Side-chain substitutions in a nanobody against prophage Lp1 protein 11

The target is prophage Lp1 protein 11 from Lactiplantibacillus: MTESELIIQRLYDLMRERNLTVNRLATLAGVTQSTVSSFIYRQSVPKVDLLHSLCSALGISVHDFFDFPPYNEVEK

The starting nanobody, numbered sequentially along its chain, is: QVQLQESGGGLVQAGGSLRLSCTTSGFTTRPEVVSWFRQAPGEEREFVGAISGDGDSTDYADSVKGRFTISRDNAKNTFYLQMNSLKTEDTAVYYCAAVLVPVDSVRARLYYLVWGQGTQVTVSS

Modelled complex:
């Protein structure tokens, strides 16, 4: 899986746990819906500032967002 | 079950036109978005453009705006990439991908792109 695929999948998993739509997540994060949907269908990696805003809207830290393989592992 | 197949690639002169097709099969629900990407040898895959599943909205990379148009055939679950004013820099393997969003939120693990096999476009000078 690419970096963008991993990040987008994590975001969806966290949204599903919280019963959030893209529209509701964007509202909570203080960004437009198109800002969120754009990196999904473009398969891009969001910049750290956008990611931080999304994490704040999810009620987690950026550290917690990345607490999954491969990002929570040190060996390769 | 779920499959995408690109077709219509080939060799074309610079300044020419080509239309690619993306045929969807095995889909139980309409994809949220269909996107086109391309990858040239030795380069990263880049976004070309996208169309919403209902056909109402499009988005394009700056490098192709005004030259490429994405459309949908309402009757056949087929998506098209019309490429005009082709340049040698447009030479790449072109892929379509569909963003699936399950109707049932319990199955959100299906939120991802499904990729086609790719079709080669070669633009000669």
């Amino acid at each position: 899986m690419t970096e963008s695929e991993l990040i987008i999948q994590r975001l969806y998993d966290l949204m599903r746990e919280r019963n959030l739509t893209v529209n509701r997540l964007a509202t909570l994060a203080g960004v437009t819906q198109s800002t969120v949907s754009s990196f999904i269908y473009r398969q891009s990696v969001p910049k750290v500032d956008l990611l931080h805003s999304l994490c704040s809207a999810l009620g987690i830290s950026v550290h917690d967002f990345f607490d999954f393989p491969p990002y929570n592992e040190v060996e390769k | 079950q779920v499959q995408l197949q690109e077709s219509g690639g080939g060799l074309v002169q610079a300044g020419g036109s080509l239309r690619l097709s993306c045929t969807t099969s095995g889909f139980t629900t309409r994809p949220e978005v269909v996107s086109w990407f391309r990858q040239a040898p030795g380069e990263e895959r880049e976004f070309v453009g996208a169309i919403s599943g209902d056909g109402d909205s499009t988005d394009y990379a700056d490098s192709v705006k005004g030259r490429f148009t994405i459309s949908r055939d309402n009757a056949k679950n087929t998506f098209y990439l019309q490429m005009n004013s082709l340049k040698t820099e447009d030479t790449a393997v072109y892929y379509c991908a569909a963003v699936l969003v399950p109707v049932d939120s319990v199955r959100a693990r299906l939120y991802y792109l499904v990729w086609g096999q790719g079709t080669q476009v070669t633009v000669s000078s």

All structures and binding outcomes described here are computed predictions, not measurements.

1. D59G removes a CDR2 aspartate that lies against the target's Tyr41, hydrogen bonds to it and forms a salt bridge with target Arg42. Predicted affinity goes down, and the starting design remains the current lead. The variant has no reliable modelled pose, but glycine plainly lacks a side chain to continue these interactions.

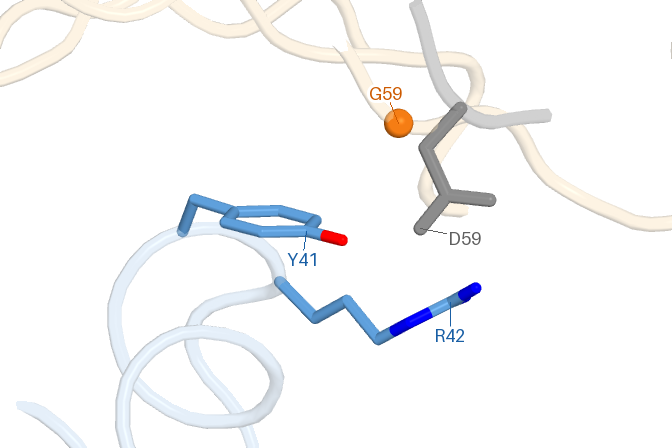
D59G near target Tyr41 and Arg42, with the old side chain in gray, the new residue in orange and target residues in blue. These views use one predicted model apiece and draw its polar contacts as dashes; the description keeps to bonds found in a majority of the models.

2. D59W exchanges the same aspartate, the partner of target Tyr41 and Arg42, for tryptophan. Next to the current lead, this variant is predicted to bind better, and it takes over. Trp59 rests against Tyr41 without either polar bond, while the binder's CDR3 gains contacts with target Ile8, Gln9 and Arg16. Broad aromatic packing and these distant gains may outweigh the lost salt bridge.

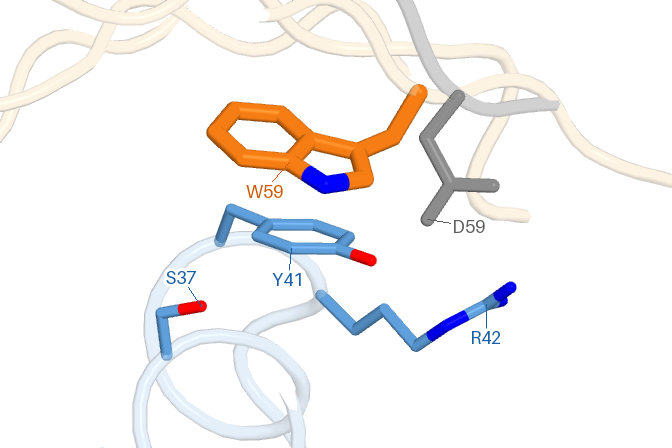
D59W beside target Ser37, Tyr41 and Arg42.

3. P31I/W59D changes a CDR1 proline with no stable target contact and replaces the tryptophan lying on target Tyr41. The variant is expected to bind less tightly than the current lead. Asp59 pairs with target Arg42, binder Glu32 meets target Tyr12, and Ile31 stays unengaged. Lost packing on Tyr41 may contribute, although the two substitutions cannot be separated.

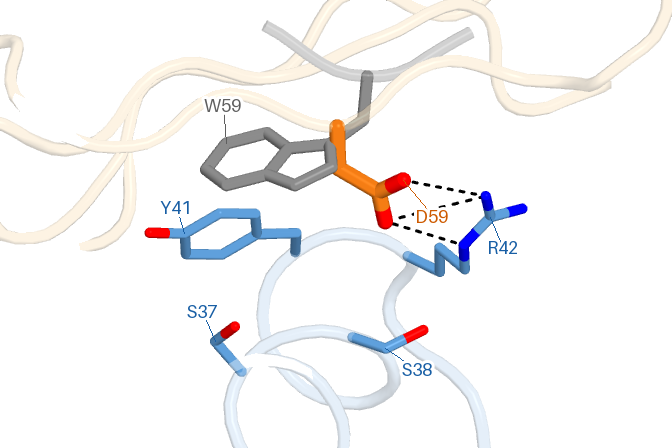
W59D with target Ser37, Ser38, Tyr41 and Arg42.

4. L113A shortens a CDR3 leucine seated against target Glu5 and Gln43. Computed affinity appears far lower than that of the current lead. No dependable pose emerges, so the explanation is tentative: alanine is probably too short to cover the methylene groups of these polar side chains.

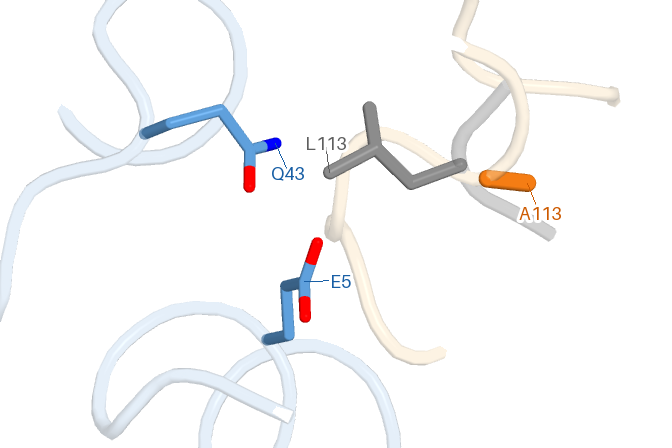
L113A laid onto the earlier design's pose, with target Glu5 and Gln43.

5. E32T/L113Y alters a CDR1 glutamate that grazes target Tyr12, along with the leucine on target Glu5 and Gln43. The pair seems to hurt predicted binding severely. The variant cannot be placed with confidence. A rigid ring may fit poorly in the leucine's space, but Thr32 could share the responsibility.

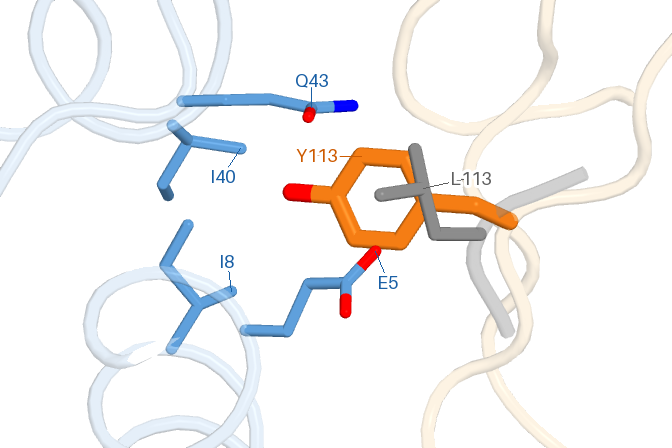
L113Y among target Glu5, Ile8, Ile40 and Gln43.

6. V101L/Y111W enlarges two CDR3 residues. Val101 contacts target Tyr12, while Tyr111 lies across target Ile8, Gln9 and Tyr12 and hydrogen bonds to target Gln43. Predicted affinity falls below the current lead's. Both replacements keep their packing partners, but the Gln43 bond disappears, as does one from binder Arg109 to Gln9. The added bulk may unsettle the loop, though neither substitution is tested alone.

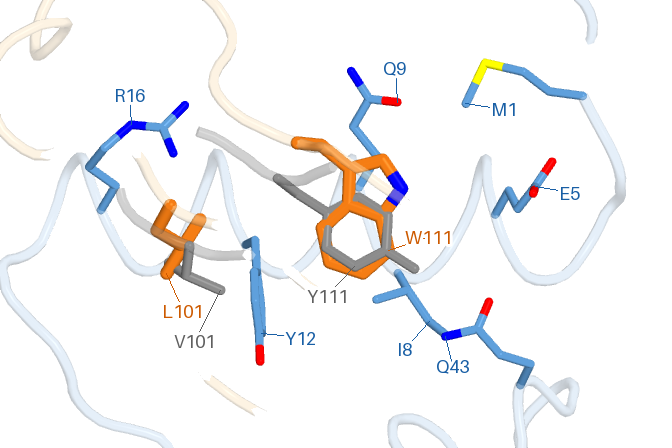
V101L/Y111W with target Met1, Glu5, Ile8, Gln9, Tyr12, Arg16 and Gln43.

7. V99F replaces a CDR3 valine that only brushes target Ile40 and Gln43. Beside the current lead, the variant is modelled to bind worse. Phe99 presses against target Ile8, Tyr12 and Ile40, but binder Tyr111 loses its packing on target Ile8 and Gln9, and binder Leu110 leaves target Arg16. The ring apparently gains contacts at its neighbours' expense.

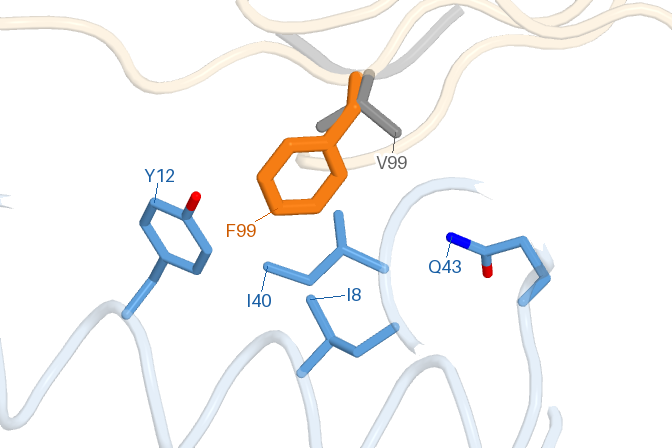
V99F among target Ile8, Tyr12, Ile40 and Gln43.

8. A108D puts a charge on a CDR3 residue whose backbone hydrogen bonds to target Arg16. This variant is predicted to bind far less tightly than the current lead. Aspartate might seem a natural partner for arginine, but no trustworthy pose results, and the contacts leave the loss unexplained.

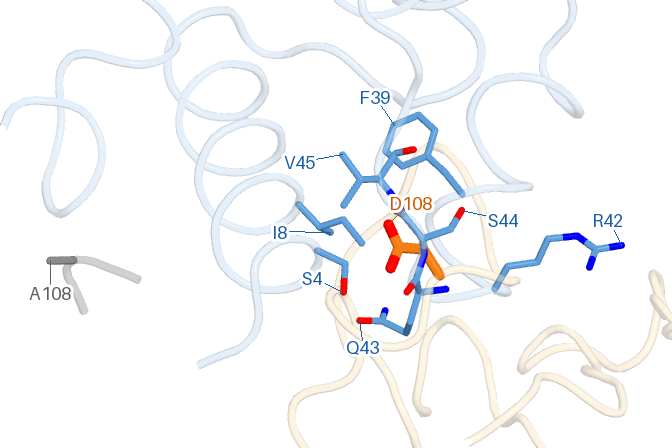
A108D laid onto the earlier design's pose, with target Ser4, Ile8, Phe39, Arg42, Gln43, Ser44 and Val45.

9. W59V trades the tryptophan on target Tyr41 for a small, branched side chain. Relative to the current lead, computed affinity looks much lower. Val59 still reaches Tyr41, but binder Arg109 and Tyr111 lose their hydrogen bonds to target Gln9 and Gln43. Valine presumably offers neither tryptophan's broad surface nor aspartate's polar pairing.

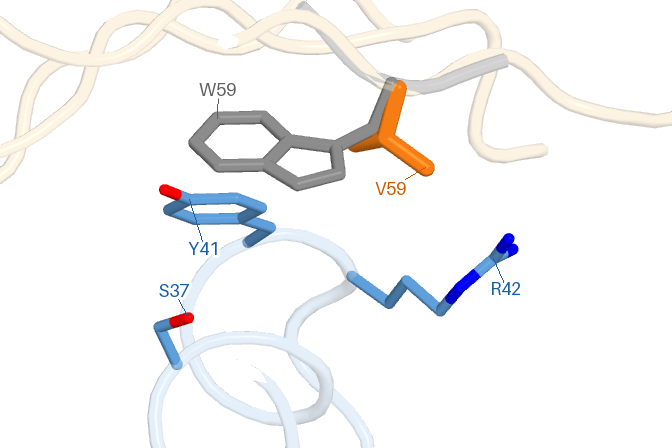
W59V beside target Ser37, Tyr41 and Arg42.

10. V33Y enlarges a CDR1 valine that also touches target Tyr41. The substitution seems to help predicted binding and joins D59W in the current lead. Tyr33 spans target Ile40 and Tyr41, and binder Trp59 gains a hydrogen bond to Tyr41. The ring probably covers this hydrophobic patch more fully than valine can.

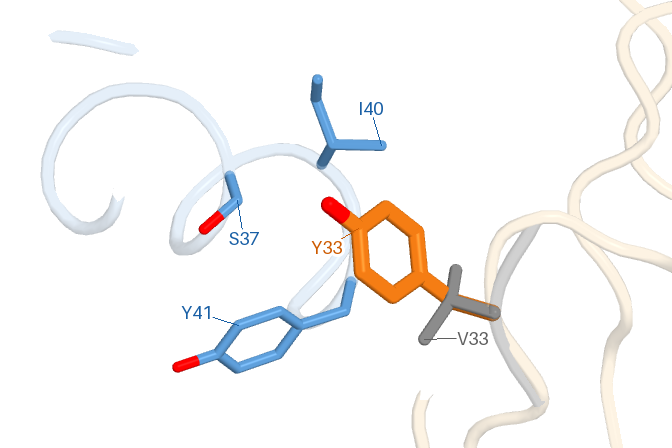
V33Y beside target Ser37, Ile40 and Tyr41.

11. Y111E removes the ring that covers target Ile8, Gln9 and Tyr12 and bonds to target Gln43. Predicted affinity is roughly unchanged, and the current lead stays. Glu111 merely skims Gln9, while binder Val101 and Leu110 lose their packing on target Tyr12 and Arg16. The contacts do not explain why these losses are tolerated.

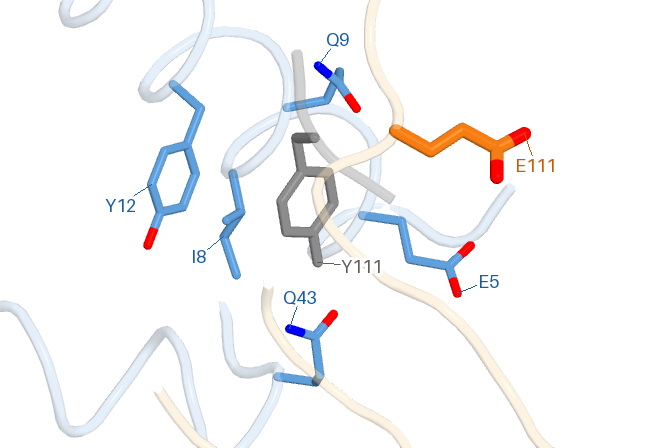
Y111E with target Glu5, Ile8, Gln9, Tyr12 and Gln43.

12. Y111E/L113A removes that same ring and trims the leucine against target Glu5 and Gln43. Next to the current lead, the variant is expected to bind worse. Glu111 has no lasting contact and Ala113 scarcely reaches its partners, although binder Arg109 pairs with target Asp13 and binder Trp115 meets Gln43. Because Y111E alone is about neutral, the loss points to the missing leucine.

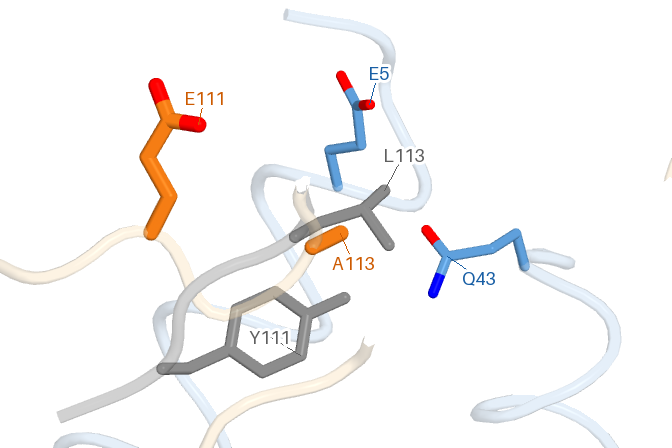
Y111E/L113A near target Glu5 and Gln43, with the old binder laid onto the new pose.

13. Y33R substitutes arginine for the tyrosine spanning target Ile40 and Tyr41. The variant is modelled to bind much less tightly than the current lead. Its pose is uncertain, but a flexible cation is probably a poor match for a patch that accommodates valine or tyrosine.

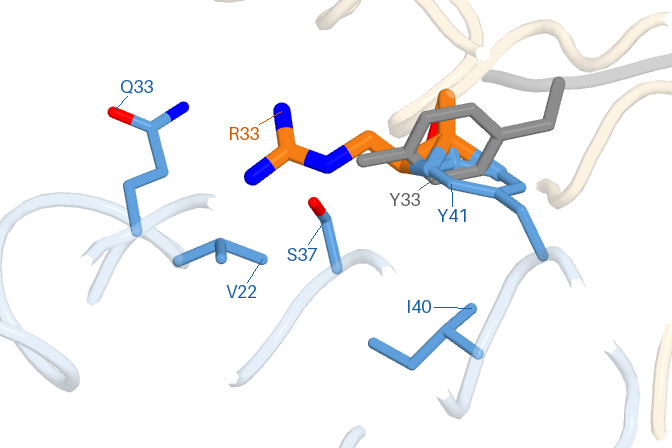
Y33R with target Val22, Gln33, Ser37, Ile40 and Tyr41.

14. V101L/R109Y lengthens the valine on target Tyr12 and replaces a CDR3 arginine that has no stable contact in the current lead. Computed affinity appears higher, and both substitutions are carried forward. The pose shifts: Leu101 stays on Tyr12, Tyr109 lightly touches target Arg16 and Thr21, and binder Ala108 settles against Arg16. The gain may reflect a reseated loop and cannot be assigned to either substitution alone.

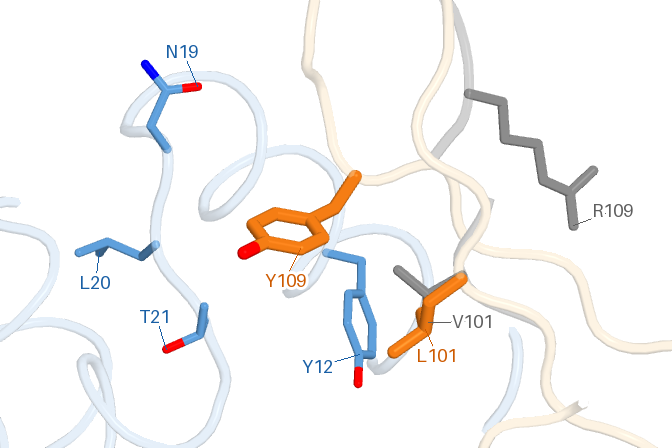
V101L/R109Y near target Tyr12, Asn19, Leu20 and Thr21, with the old binder laid onto the new pose.

15. L100E introduces a charge in place of a CDR3 leucine with no persistent target contact. It seems to weaken predicted binding relative to the current lead. Glu100 makes a backbone hydrogen bond with target Tyr12, but the pose moves. Binder Leu101 leaves Tyr12 for target Val22 and Ile40, while binder Tyr33 and Val99 lose Ile40. Leu100 may therefore support the interface indirectly, by shaping the loop.

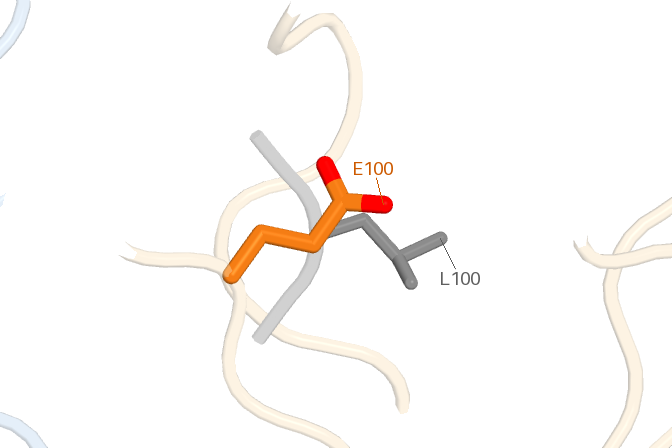
L100E, with no target residue close enough to be drawn.

16. Y109A removes the ring that brushes target Arg16 and Thr21. Predicted affinity drops below the current lead's. In a shifted pose, Ala109 just reaches target Gln9, binder Ala108 loses its packing on Arg16, and binder Tyr111 loses its bond to target Gln43. Tyr109 may matter more for positioning CDR3 than its light contacts suggest.

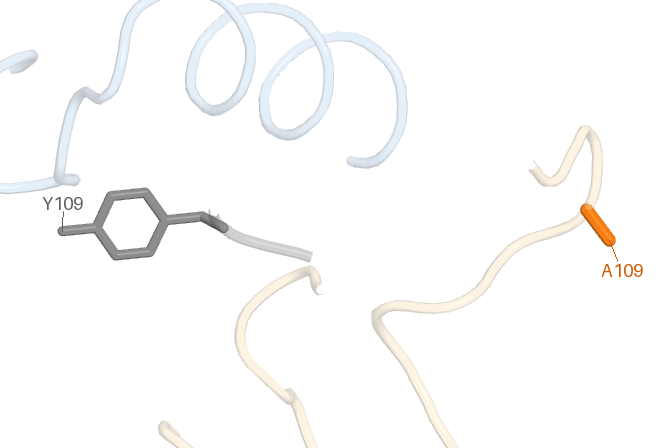
Y109A, with the old binder laid onto the new pose and no target residue near enough to be drawn.

17. W59D returns aspartate to the position where tryptophan now both packs against target Tyr41 and hydrogen bonds to it. The variant is predicted to bind about as well as the current lead, which keeps Trp59. Asp59 makes both interactions and adds a salt bridge to target Arg42. Tryptophan's earlier advantage thus seems to depend on the surrounding binder residues.

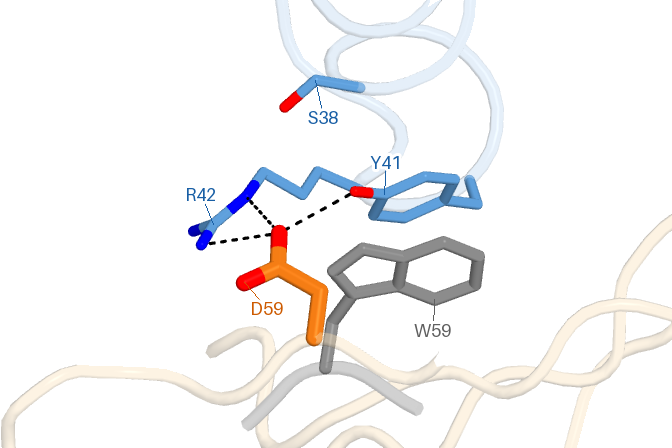
W59D beside target Ser38, Tyr41 and Arg42.

18. L101A/V106Y shortens the leucine on target Tyr12 and enlarges an unengaged CDR3 valine. The variant is expected to bind about as tightly as the current lead and is not carried forward. Ala101 and Tyr106 only graze target Tyr12 and Arg16, respectively. As the pose shifts, binder Pro102 meets target Tyr12 and Met15, and binder Tyr112 meets target Ile8, perhaps offsetting packing lost by binder Leu110 and Tyr111.

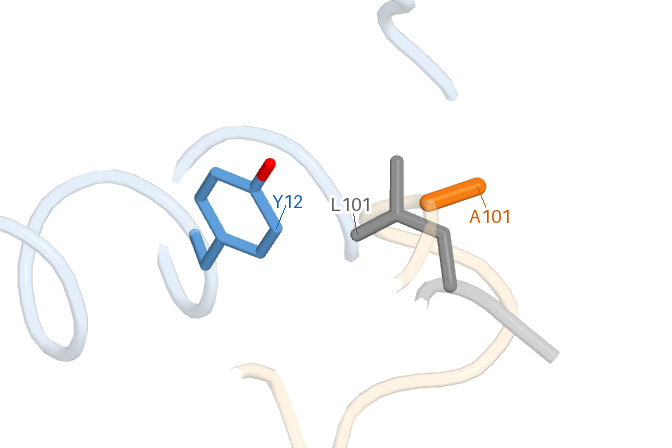
L101A beside target Tyr12.

19. Y33V/D56G shrinks the tyrosine on target Ile40 and Tyr41 and removes a CDR2 aspartate with no regular target contact. Computed affinity appears far lower than the current lead's. Val33 retains only Tyr41, and binder Val99 also loses Ile40. On target Arg16, binder Tyr109 takes over from Leu110. Uncovering Ile40 is a plausible cause, consistent with variant 10, though Gly56 may contribute.

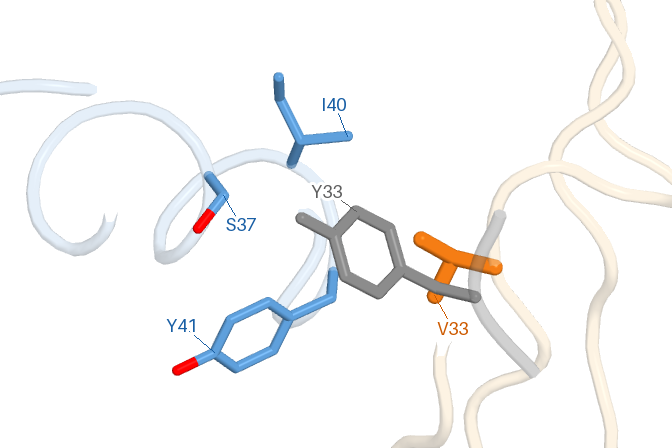
Y33V beside target Ser37, Ile40 and Tyr41.

The best design overall is variant 14, which carries V33Y/D59W/V101L/R109Y. It is predicted to bind far better than the starting nanobody, and its interface is modelled with moderate confidence.

Its sequence is: QVQLQESGGGLVQAGGSLRLSCTTSGFTTRPEYVSWFRQAPGEEREFVGAISGDGDSTWYADSVKGRFTISRDNAKNTFYLQMNSLKTEDTAVYYCAAVLLPVDSVRAYLYYLVWGQGTQVTVSS

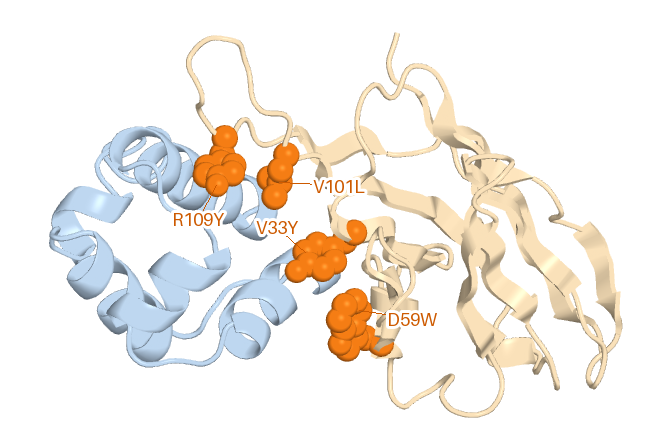
The final complex, with the target in pale blue, the binder in pale orange and side chains that differ from the start as orange spheres.

The predictions favor a binder that covers target Ile40 and Tyr41. Tyrosine at binder position 33 reaches both, while binder Ser35, Phe37, Phe47 and Ala50 surround the target's Tyr41 to Gln43 segment. Binder position 59 suits either a broad tryptophan ring or, in the final background, an aspartate paired with target Arg42. Glycine and valine fare worse there.

In CDR3, the predictions favor Leu113 against target Glu5 and Gln43, a compact Val99 beside target Ile40, and Leu101 together with Tyr109 near target Tyr12 and Arg16. Binder Tyr111 is more replaceable than its extensive contacts imply. The changes to avoid in the binder are arginine at 33, phenylalanine at 99, acidic side chains at 100 or 108, and truncation to alanine at 109 or 113.